User: The target is serine O-acetyltransferase from Bacillaceae: MSVFQDFKSYEISKLEYLYRLLFDRGISAVFIYRLSNWCYMHKLTFLAILLKHFNIIVNHCEVAYQAEIGQGFRIYHAIGIVIAKCEIGENFKIFQNSTIGTAPKIGNNVTFFAGSVVNGFINIGNNVQVGANTVVLKDMQDNSKALGGKTQFLDVK

The starting minibinder has 66 residues: SRERLRRAMSRYLEGDPSEKDLEELQKEFEALVKESGGSPSSFIDFFIALYFYFVVSIELIFKRNQ

A model of the two together, with the target as the first chain:
Amino acid sequence: MSVFQDFKSYEISKLEYLYRLLFDRGISAVFIYRLSNWCYMHKLTFLAILLKHFNIIVNHCEVAYQAEIGQGFRIYHAIGIVIAKCEIGENFKIFQNSTIGTAPKIGNNVTFFAGSVVNGFINIGNNVQVGANTVVLKDMQDNSKALGGKTQFLDVK
Amino acid sequence: SRERLRRAMSRYLEGDPSEKDLEELQKEFEALVKESGGSPSSFIDFFIALYFYFVVSIELIFKRNQ
């Protein structure tokens, strides 16, 4: 597997991708995660730990080096993202301030919108969207969307 | 030669470099880093060469240890 396995999903020239590795925190965060996972798979666990910490410092993303994430992984607005040990399919997209706890199994073409939270030993199918500030603690079927509860407007008394 | 380097760089940028391409590029960028690192007036060239050296080196490691 190439360290650039996510490159093709961006549909840009390689020269532009290399430029964005320096200046796009989302692309940088994915790349450093890929390096950390490769180190882990090759029993270089200390390096994997260092790369995970470096990613937190530079890109504000905590992605477990044990996470197994298919190609086309994409981080938008790399700020306050936490991904614990989990299994995720292809073309996963995640937005800022989102959390994946331990340890869901997530399918292909899934999007986690800003502030979304998924946790537990649950199964999330393919082509799923988790809406902004939405908490998912139960299985989700293919081709479904989760939305959080309605905003309440209460008197301050 | 320059023509081999140009062909290797072209394959690299198109996303299909061979292990030989990566080895050749690594050597050339290493030499550029050493050459440009001794001159303050070429710090941009030094940084660019250093960046390509590291990226190519990482890709070479991945290719050798698939």

Where do they meet?

Reply: The binder's first and third helices cover a largely hydrophobic patch that includes target Val3, Phe4, Leu15, Leu18, Leu22, Phe31, Leu35 and Trp38. All structures and outcomes here are computed, not measured.

User: In binder helix 3, Ile44 has no stable target contact and Asn65 grazes target Trp38. Do p.Ile44Gly and p.Asn65His improve on the start?

Reply: No, predicted binding declines, so the starting design stays. No reliable pose emerges. Glycine may destabilize the helix, but neither replacement is tested alone.

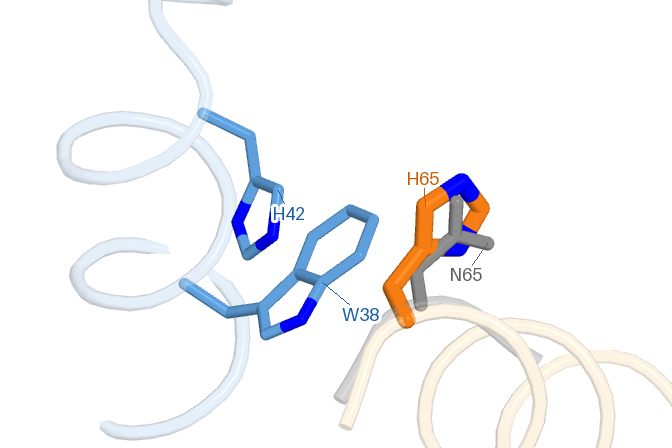
Binder p.Asn65His is overlaid on the earlier pose near target Trp38 and His42, with the old side chain gray, the new orange and target residues blue. These views use one predicted model apiece and draw its polar contacts as dashes; some don't hold up in repeat predictions, and the text doesn't count them.

User: Binder Tyr12, in helix 1, touches target Lys14 and Leu18. Binder Glu59, in helix 3, touches target Phe4 and forms a salt bridge with Lys14. Should I worry about p.Tyr12Trp with p.Glu59Asp?

Reply: No, predicted binding is about the same, and the start is retained. The tryptophan meets target Phe4 and Leu18, keeping a backbone hydrogen bond to Lys14. The shorter aspartate touches target Val3 and Phe4 without the salt bridge. Gains and losses may cancel.

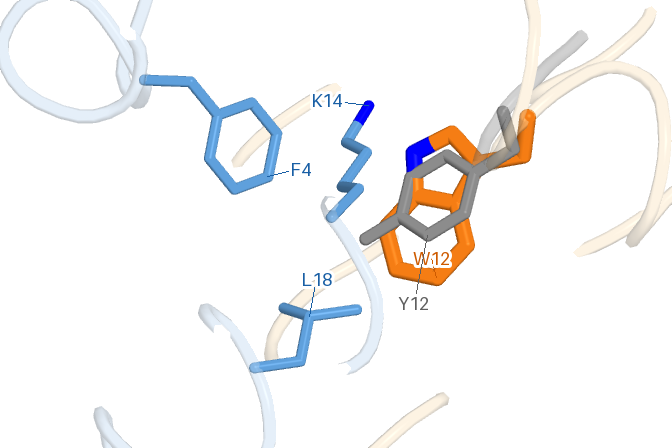
Binder p.Tyr12Trp is shown with target Phe4, Lys14 and Leu18.

User: Binder Tyr12 and Phe52 both rest on target Leu18. True or false: p.Tyr12Met with p.Phe52Tyr boosts affinity.

Reply: False; predicted affinity falls sharply, and the pair is dropped. The binder cannot be placed reliably. Losing a rigid ring or bringing a hydroxyl against leucine could each be responsible.

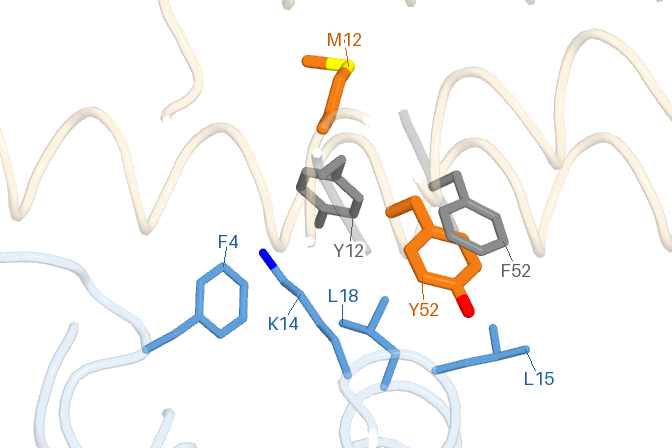
Binder p.Tyr12Met and p.Phe52Tyr are overlaid on the earlier pose near target Phe4, Lys14, Leu15 and Leu18.

User: Binder Tyr12 and Val55 touch target Leu18, binder Leu13 touches target Leu15, and Gly37, in a binder loop, has no lasting contact. Is the target bound less tightly after p.Tyr12Phe, p.Leu13Ala, p.Gly37Lys and p.Val55Leu?

Reply: No, far more tightly in the prediction, making this the best design so far. Binder Phe12 and Leu55 both meet target Phe4 and Leu18, the alanine fits against target Lys14 and Leu15, and the new lysine finds no steady partner. Binder Glu59 trades its salt bridge for a hydrogen bond to target Ser2. Fuller hydrophobic packing may explain the gain, though no single replacement can be credited.

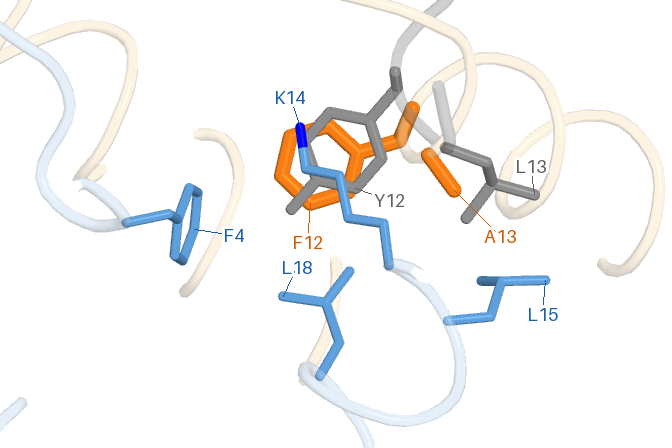
Binder p.Tyr12Phe and p.Leu13Ala are shown with target Phe4, Lys14, Leu15 and Leu18.

User: Binder Ile48, in helix 3, makes no consistent target contact. Does p.Ile48Phe improve on the best design so far?

Reply: No, predicted binding declines steeply, so isoleucine stays. There is no dependable pose, and the contacts do not explain the loss.

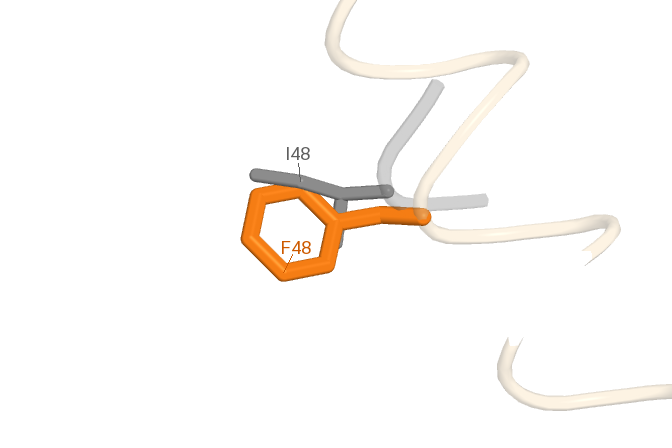
Binder p.Ile48Phe is overlaid on the earlier pose, with no target residue close enough to draw.

User: Binder Glu59 hydrogen-bonds to target Ser2 and the Val3 backbone, while binder Phe62 touches target Met1, Val3, Leu35 and Trp38. Should I worry that p.Glu59Gln with p.Phe62Leu might wreck binding?

Reply: Yes, binding is predicted to worsen greatly, and neither is kept. The pose is uncertain. Removing either the charge or the ring might loosen this end of helix 3 from the target.

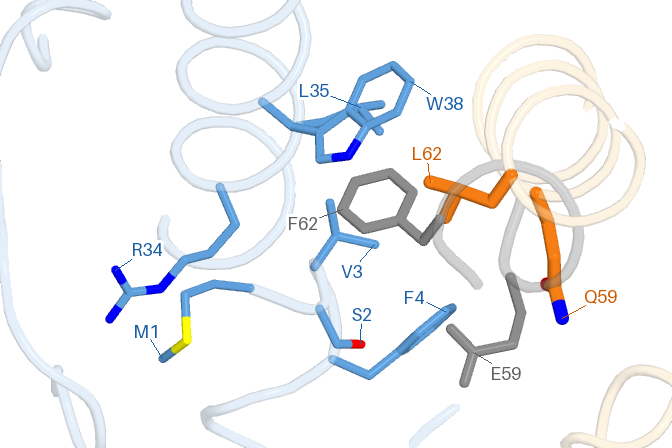
Binder p.Phe62Leu and p.Glu59Gln are shown with target Ser2, Val3, Leu35 and Trp38.

User: True or false: p.Phe62Leu alone, replacing that same ring beside target Leu35 and Trp38, boosts affinity.

Reply: False; computed affinity drops sharply, so phenylalanine stays. Leucine still reaches target Val3 and Trp38 but loses Met1 and Leu35, and binder Glu59 loses its bond to the target backbone. Leucine is probably too small for this space.

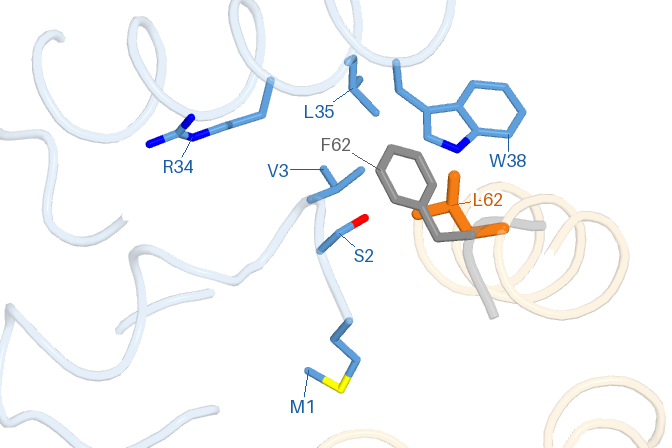
Binder p.Phe62Leu is shown with target Met1, Val3, Leu35 and Trp38.

User: Binder Tyr51, in helix 3, hydrogen-bonds to the backbone of target Leu18 and leans on Leu22. Is the target bound less tightly after p.Tyr51Phe?

Reply: Yes, less tightly as modelled, so tyrosine stays. The ring still meets target Leu22, but the hydrogen bond goes with the hydroxyl. New contacts from binder helix 1 apparently do not compensate.

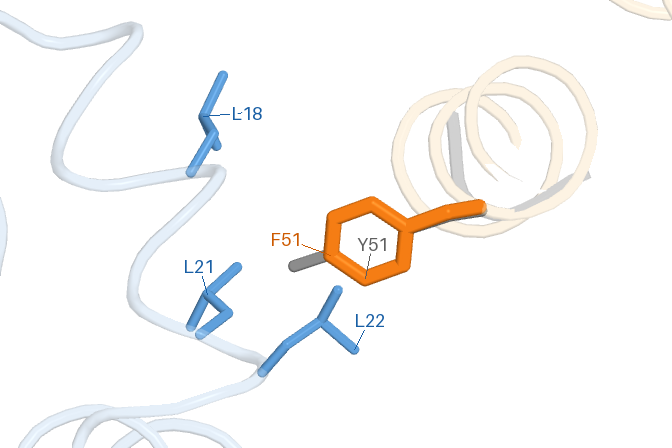
Binder p.Tyr51Phe is shown with target Leu18, Leu21 and Leu22.

User: Binder Met9 grazes target Leu15, binder Phe12 and Leu55 cover target Phe4 and Leu18, and the binder's terminal Gln66 hydrogen-bonds to the target Met1 backbone. Do p.Met9Trp, p.Phe12Trp, p.Leu55Ile and p.Gln66Val improve binding?

Reply: No, predicted binding is far weaker, and the set is discarded. Binder Trp9 and Val66 make no stable contact, and Trp12 shifts from target Phe4 toward Leu15. The isoleucine retains target Phe4 and Leu18, while binder Glu59 swaps its bond to target Ser2 for the Lys14 salt bridge. A poorer hold on the target's N-terminus may contribute.

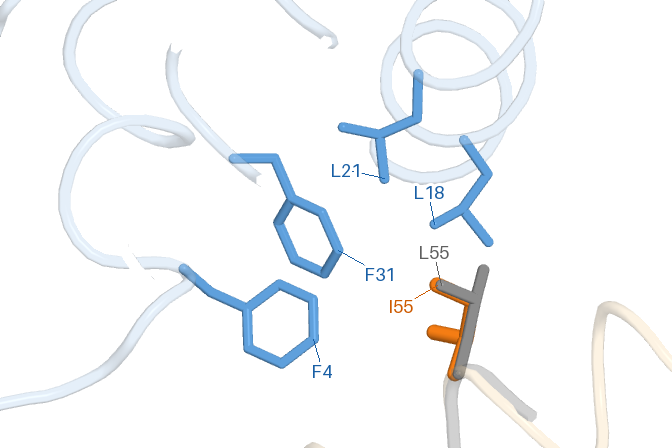
Binder p.Leu55Ile is shown with target Phe4, Leu18, Leu21 and Phe31.

User: Binder Ile61, in helix 3, lies against target Trp38. Should I worry about p.Ile61Ala?

Reply: No, it is predicted to enhance binding, and it joins the best design so far. Alanine only brushes target Trp38, and the backbone of binder Gly15 gains a hydrogen bond to target Lys14. Less bulk may let the helix settle more comfortably.

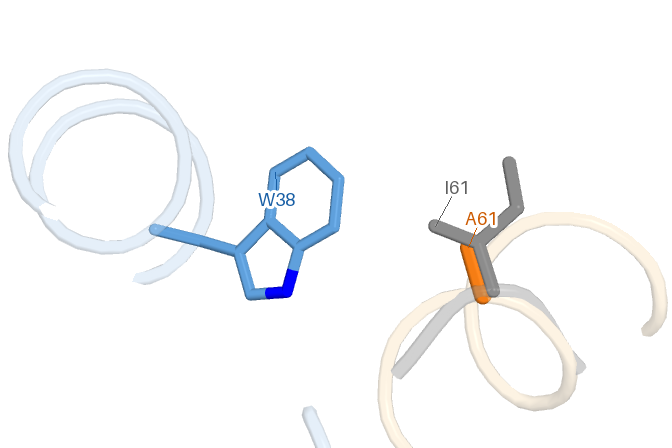
Binder p.Ile61Ala is shown with target Trp38.

User: Binder Phe12 sits against target Phe4 and Leu18. True or false: p.Phe12Asp boosts affinity.

Reply: False; predicted affinity plunges, so the ring stays. No trustworthy pose remains. A short, charged side chain probably cannot cover these nonpolar residues, and stripping water from it is costly.

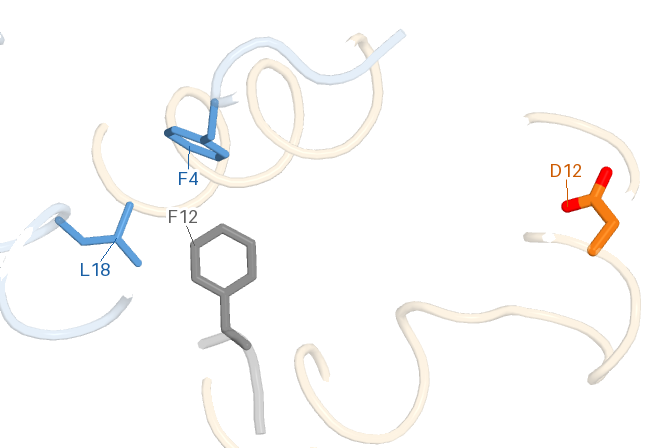
Binder p.Phe12Asp is overlaid on the earlier pose near target Phe4 and Leu18.

User: Binder Phe62 nestles among target Val3, Leu35 and Trp38. Is the target bound less tightly after p.Phe62Arg?

Reply: Yes, much less tightly in the prediction, and phenylalanine is retained. The binder's placement is unresolved. Arginine is large, but its charge likely suits this greasy spot poorly, especially near target Arg34.

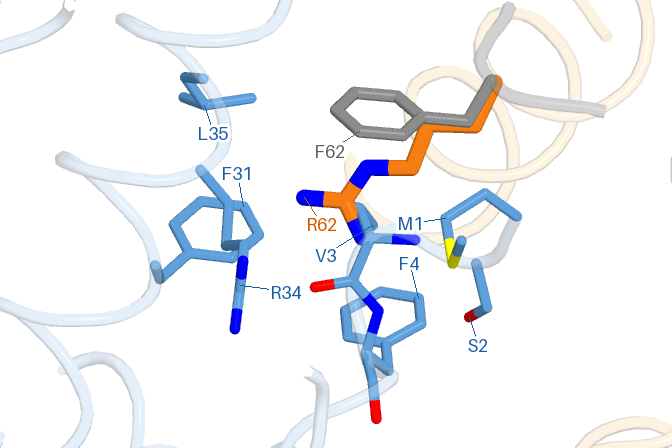
Binder p.Phe62Arg is overlaid on the earlier pose near target Val3, Arg34 and Leu35.

User: Binder Tyr51 still engages target Leu22 and the Leu18 backbone. Does p.Tyr51His improve on the best design so far?

Reply: No, modelled binding declines, so tyrosine stays. Histidine preserves those contacts, including the hydrogen bond, but binder Leu55 and Glu59 lose target Phe4. The shorter side chain may make its bond only by shifting the helix.

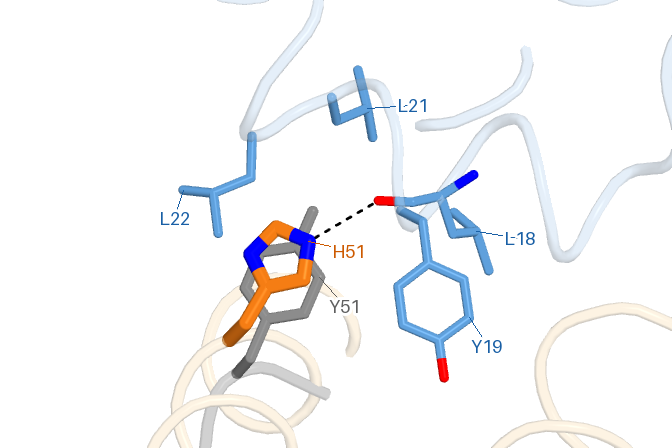
Binder p.Tyr51His is shown with target Leu18, Tyr19, Leu21 and Leu22.

User: Binder Tyr51, Glu59 and Phe62 engage target Leu18, Ser2 and Trp38 respectively, and binder Lys63 skims target Met1. Should I worry about p.Tyr51Phe, p.Glu59Tyr, p.Phe62Trp and p.Lys63Asn together?

Reply: Yes, binding is expected to worsen greatly, and none is carried forward. Without a reliable pose, lost hydrogen bonds and crowding by larger rings are only possible explanations.

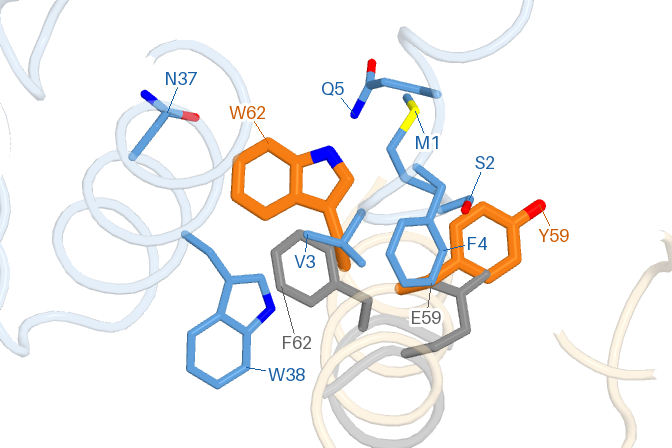
Binder p.Phe62Trp and p.Glu59Tyr are overlaid on the earlier pose near target Ser2, Val3, Phe4 and Trp38.

User: Binder Ala13 touches target Lys14 and Leu15, binder Tyr51 holds target Leu18 and Leu22, binder Ile58 meets target Val3 and Leu35, and binder Ala61 brushes target Trp38. True or false: p.Ala13Phe, p.Tyr51Glu, p.Ile58Leu and p.Ala61Val boost affinity.

Reply: False; computed affinity falls a long way, and the set is dropped. No clear pose emerges. Added bulk at the alanines or a charge beside the target's leucines could be responsible.

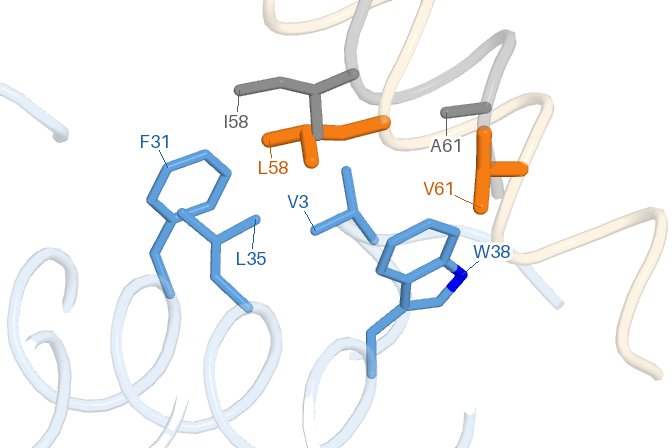
Binder p.Ile58Leu and p.Ala61Val are overlaid on the earlier pose near target Val3, Phe31, Leu35 and Trp38.

User: In binder helix 3, Leu50 has no steady target partner, while Ile58 touches target Val3 and Leu35. Is the target bound less tightly after p.Leu50Arg and p.Ile58Val?

Reply: No, more tightly as predicted, and both enter the best design so far. Valine keeps the same partners, and arginine finds none. Binder Phe47, Phe54 and Phe62 gain target Leu22, Phe31 and Arg34 respectively. The helix may sit closer, though the replacements' effects cannot be separated.

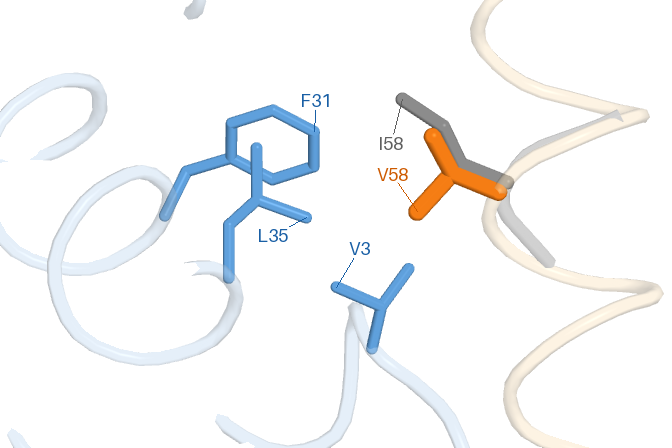
Binder p.Ile58Val is shown with target Val3, Phe31 and Leu35.

User: Binder Tyr51 bonds to the target Leu18 backbone, and binder Val58 rests on target Val3 and Leu35. Do p.Tyr51Arg and p.Val58His improve binding?

Reply: No, predicted binding declines severely, and neither is kept. The pose is unreliable. Both bring polar groups to largely hydrophobic surfaces, which probably disfavors packing.

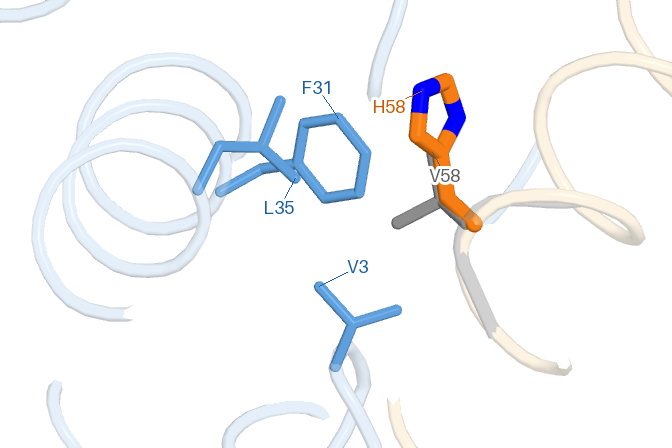
Binder p.Val58His is overlaid on the earlier pose near target Val3, Phe31 and Leu35.

User: Which design is best overall, and what does this target want?

Reply: The best design is: SRERLRRAMSRFAEGDPSEKDLEELQKEFEALVKESKGSPSSFIDFFIARYFYFLVSVELAFKRNQ

It carries p.Tyr12Phe, p.Leu13Ala, p.Gly37Lys, p.Leu50Arg, p.Val55Leu, p.Ile58Val and p.Ile61Ala. Its modelled interface is confident, and its predicted binding is far better than the start's.

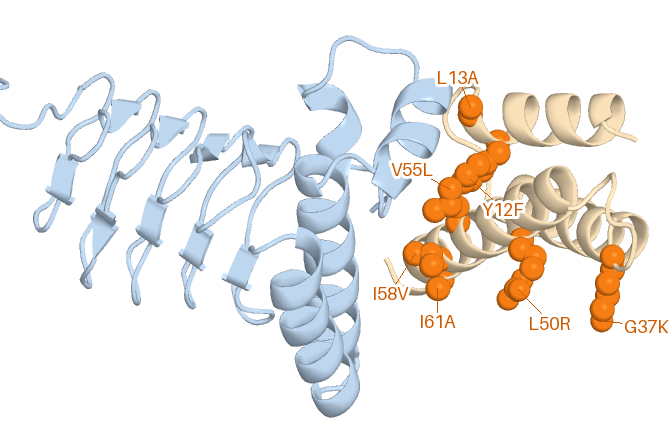
The whole final complex shows the target in pale blue and the binder in pale orange, with changed side chains as orange spheres.

The predictions favor a hydrophobic face, with binder Phe12 and Leu55 over target Phe4 and Leu18, binder Phe52 against target Leu15 and Leu18, and binder Phe62 among target Val3, Leu35 and Trp38. They favor polar groups where these have partners: binder Tyr51 reaching the target Leu18 backbone, and binder Glu59 bonding to target Ser2 and Val3, although that glutamate is never changed alone.

Beside these anchors they favor small side chains: alanine at binder position 61 and, less certainly, alanine at 13 and valine at 58. They argue against aspartate at 12, leucine or arginine at 62, and phenylalanine or histidine at 51. They also disfavor phenylalanine at 48, even though the original residue there makes no steady contact with the target.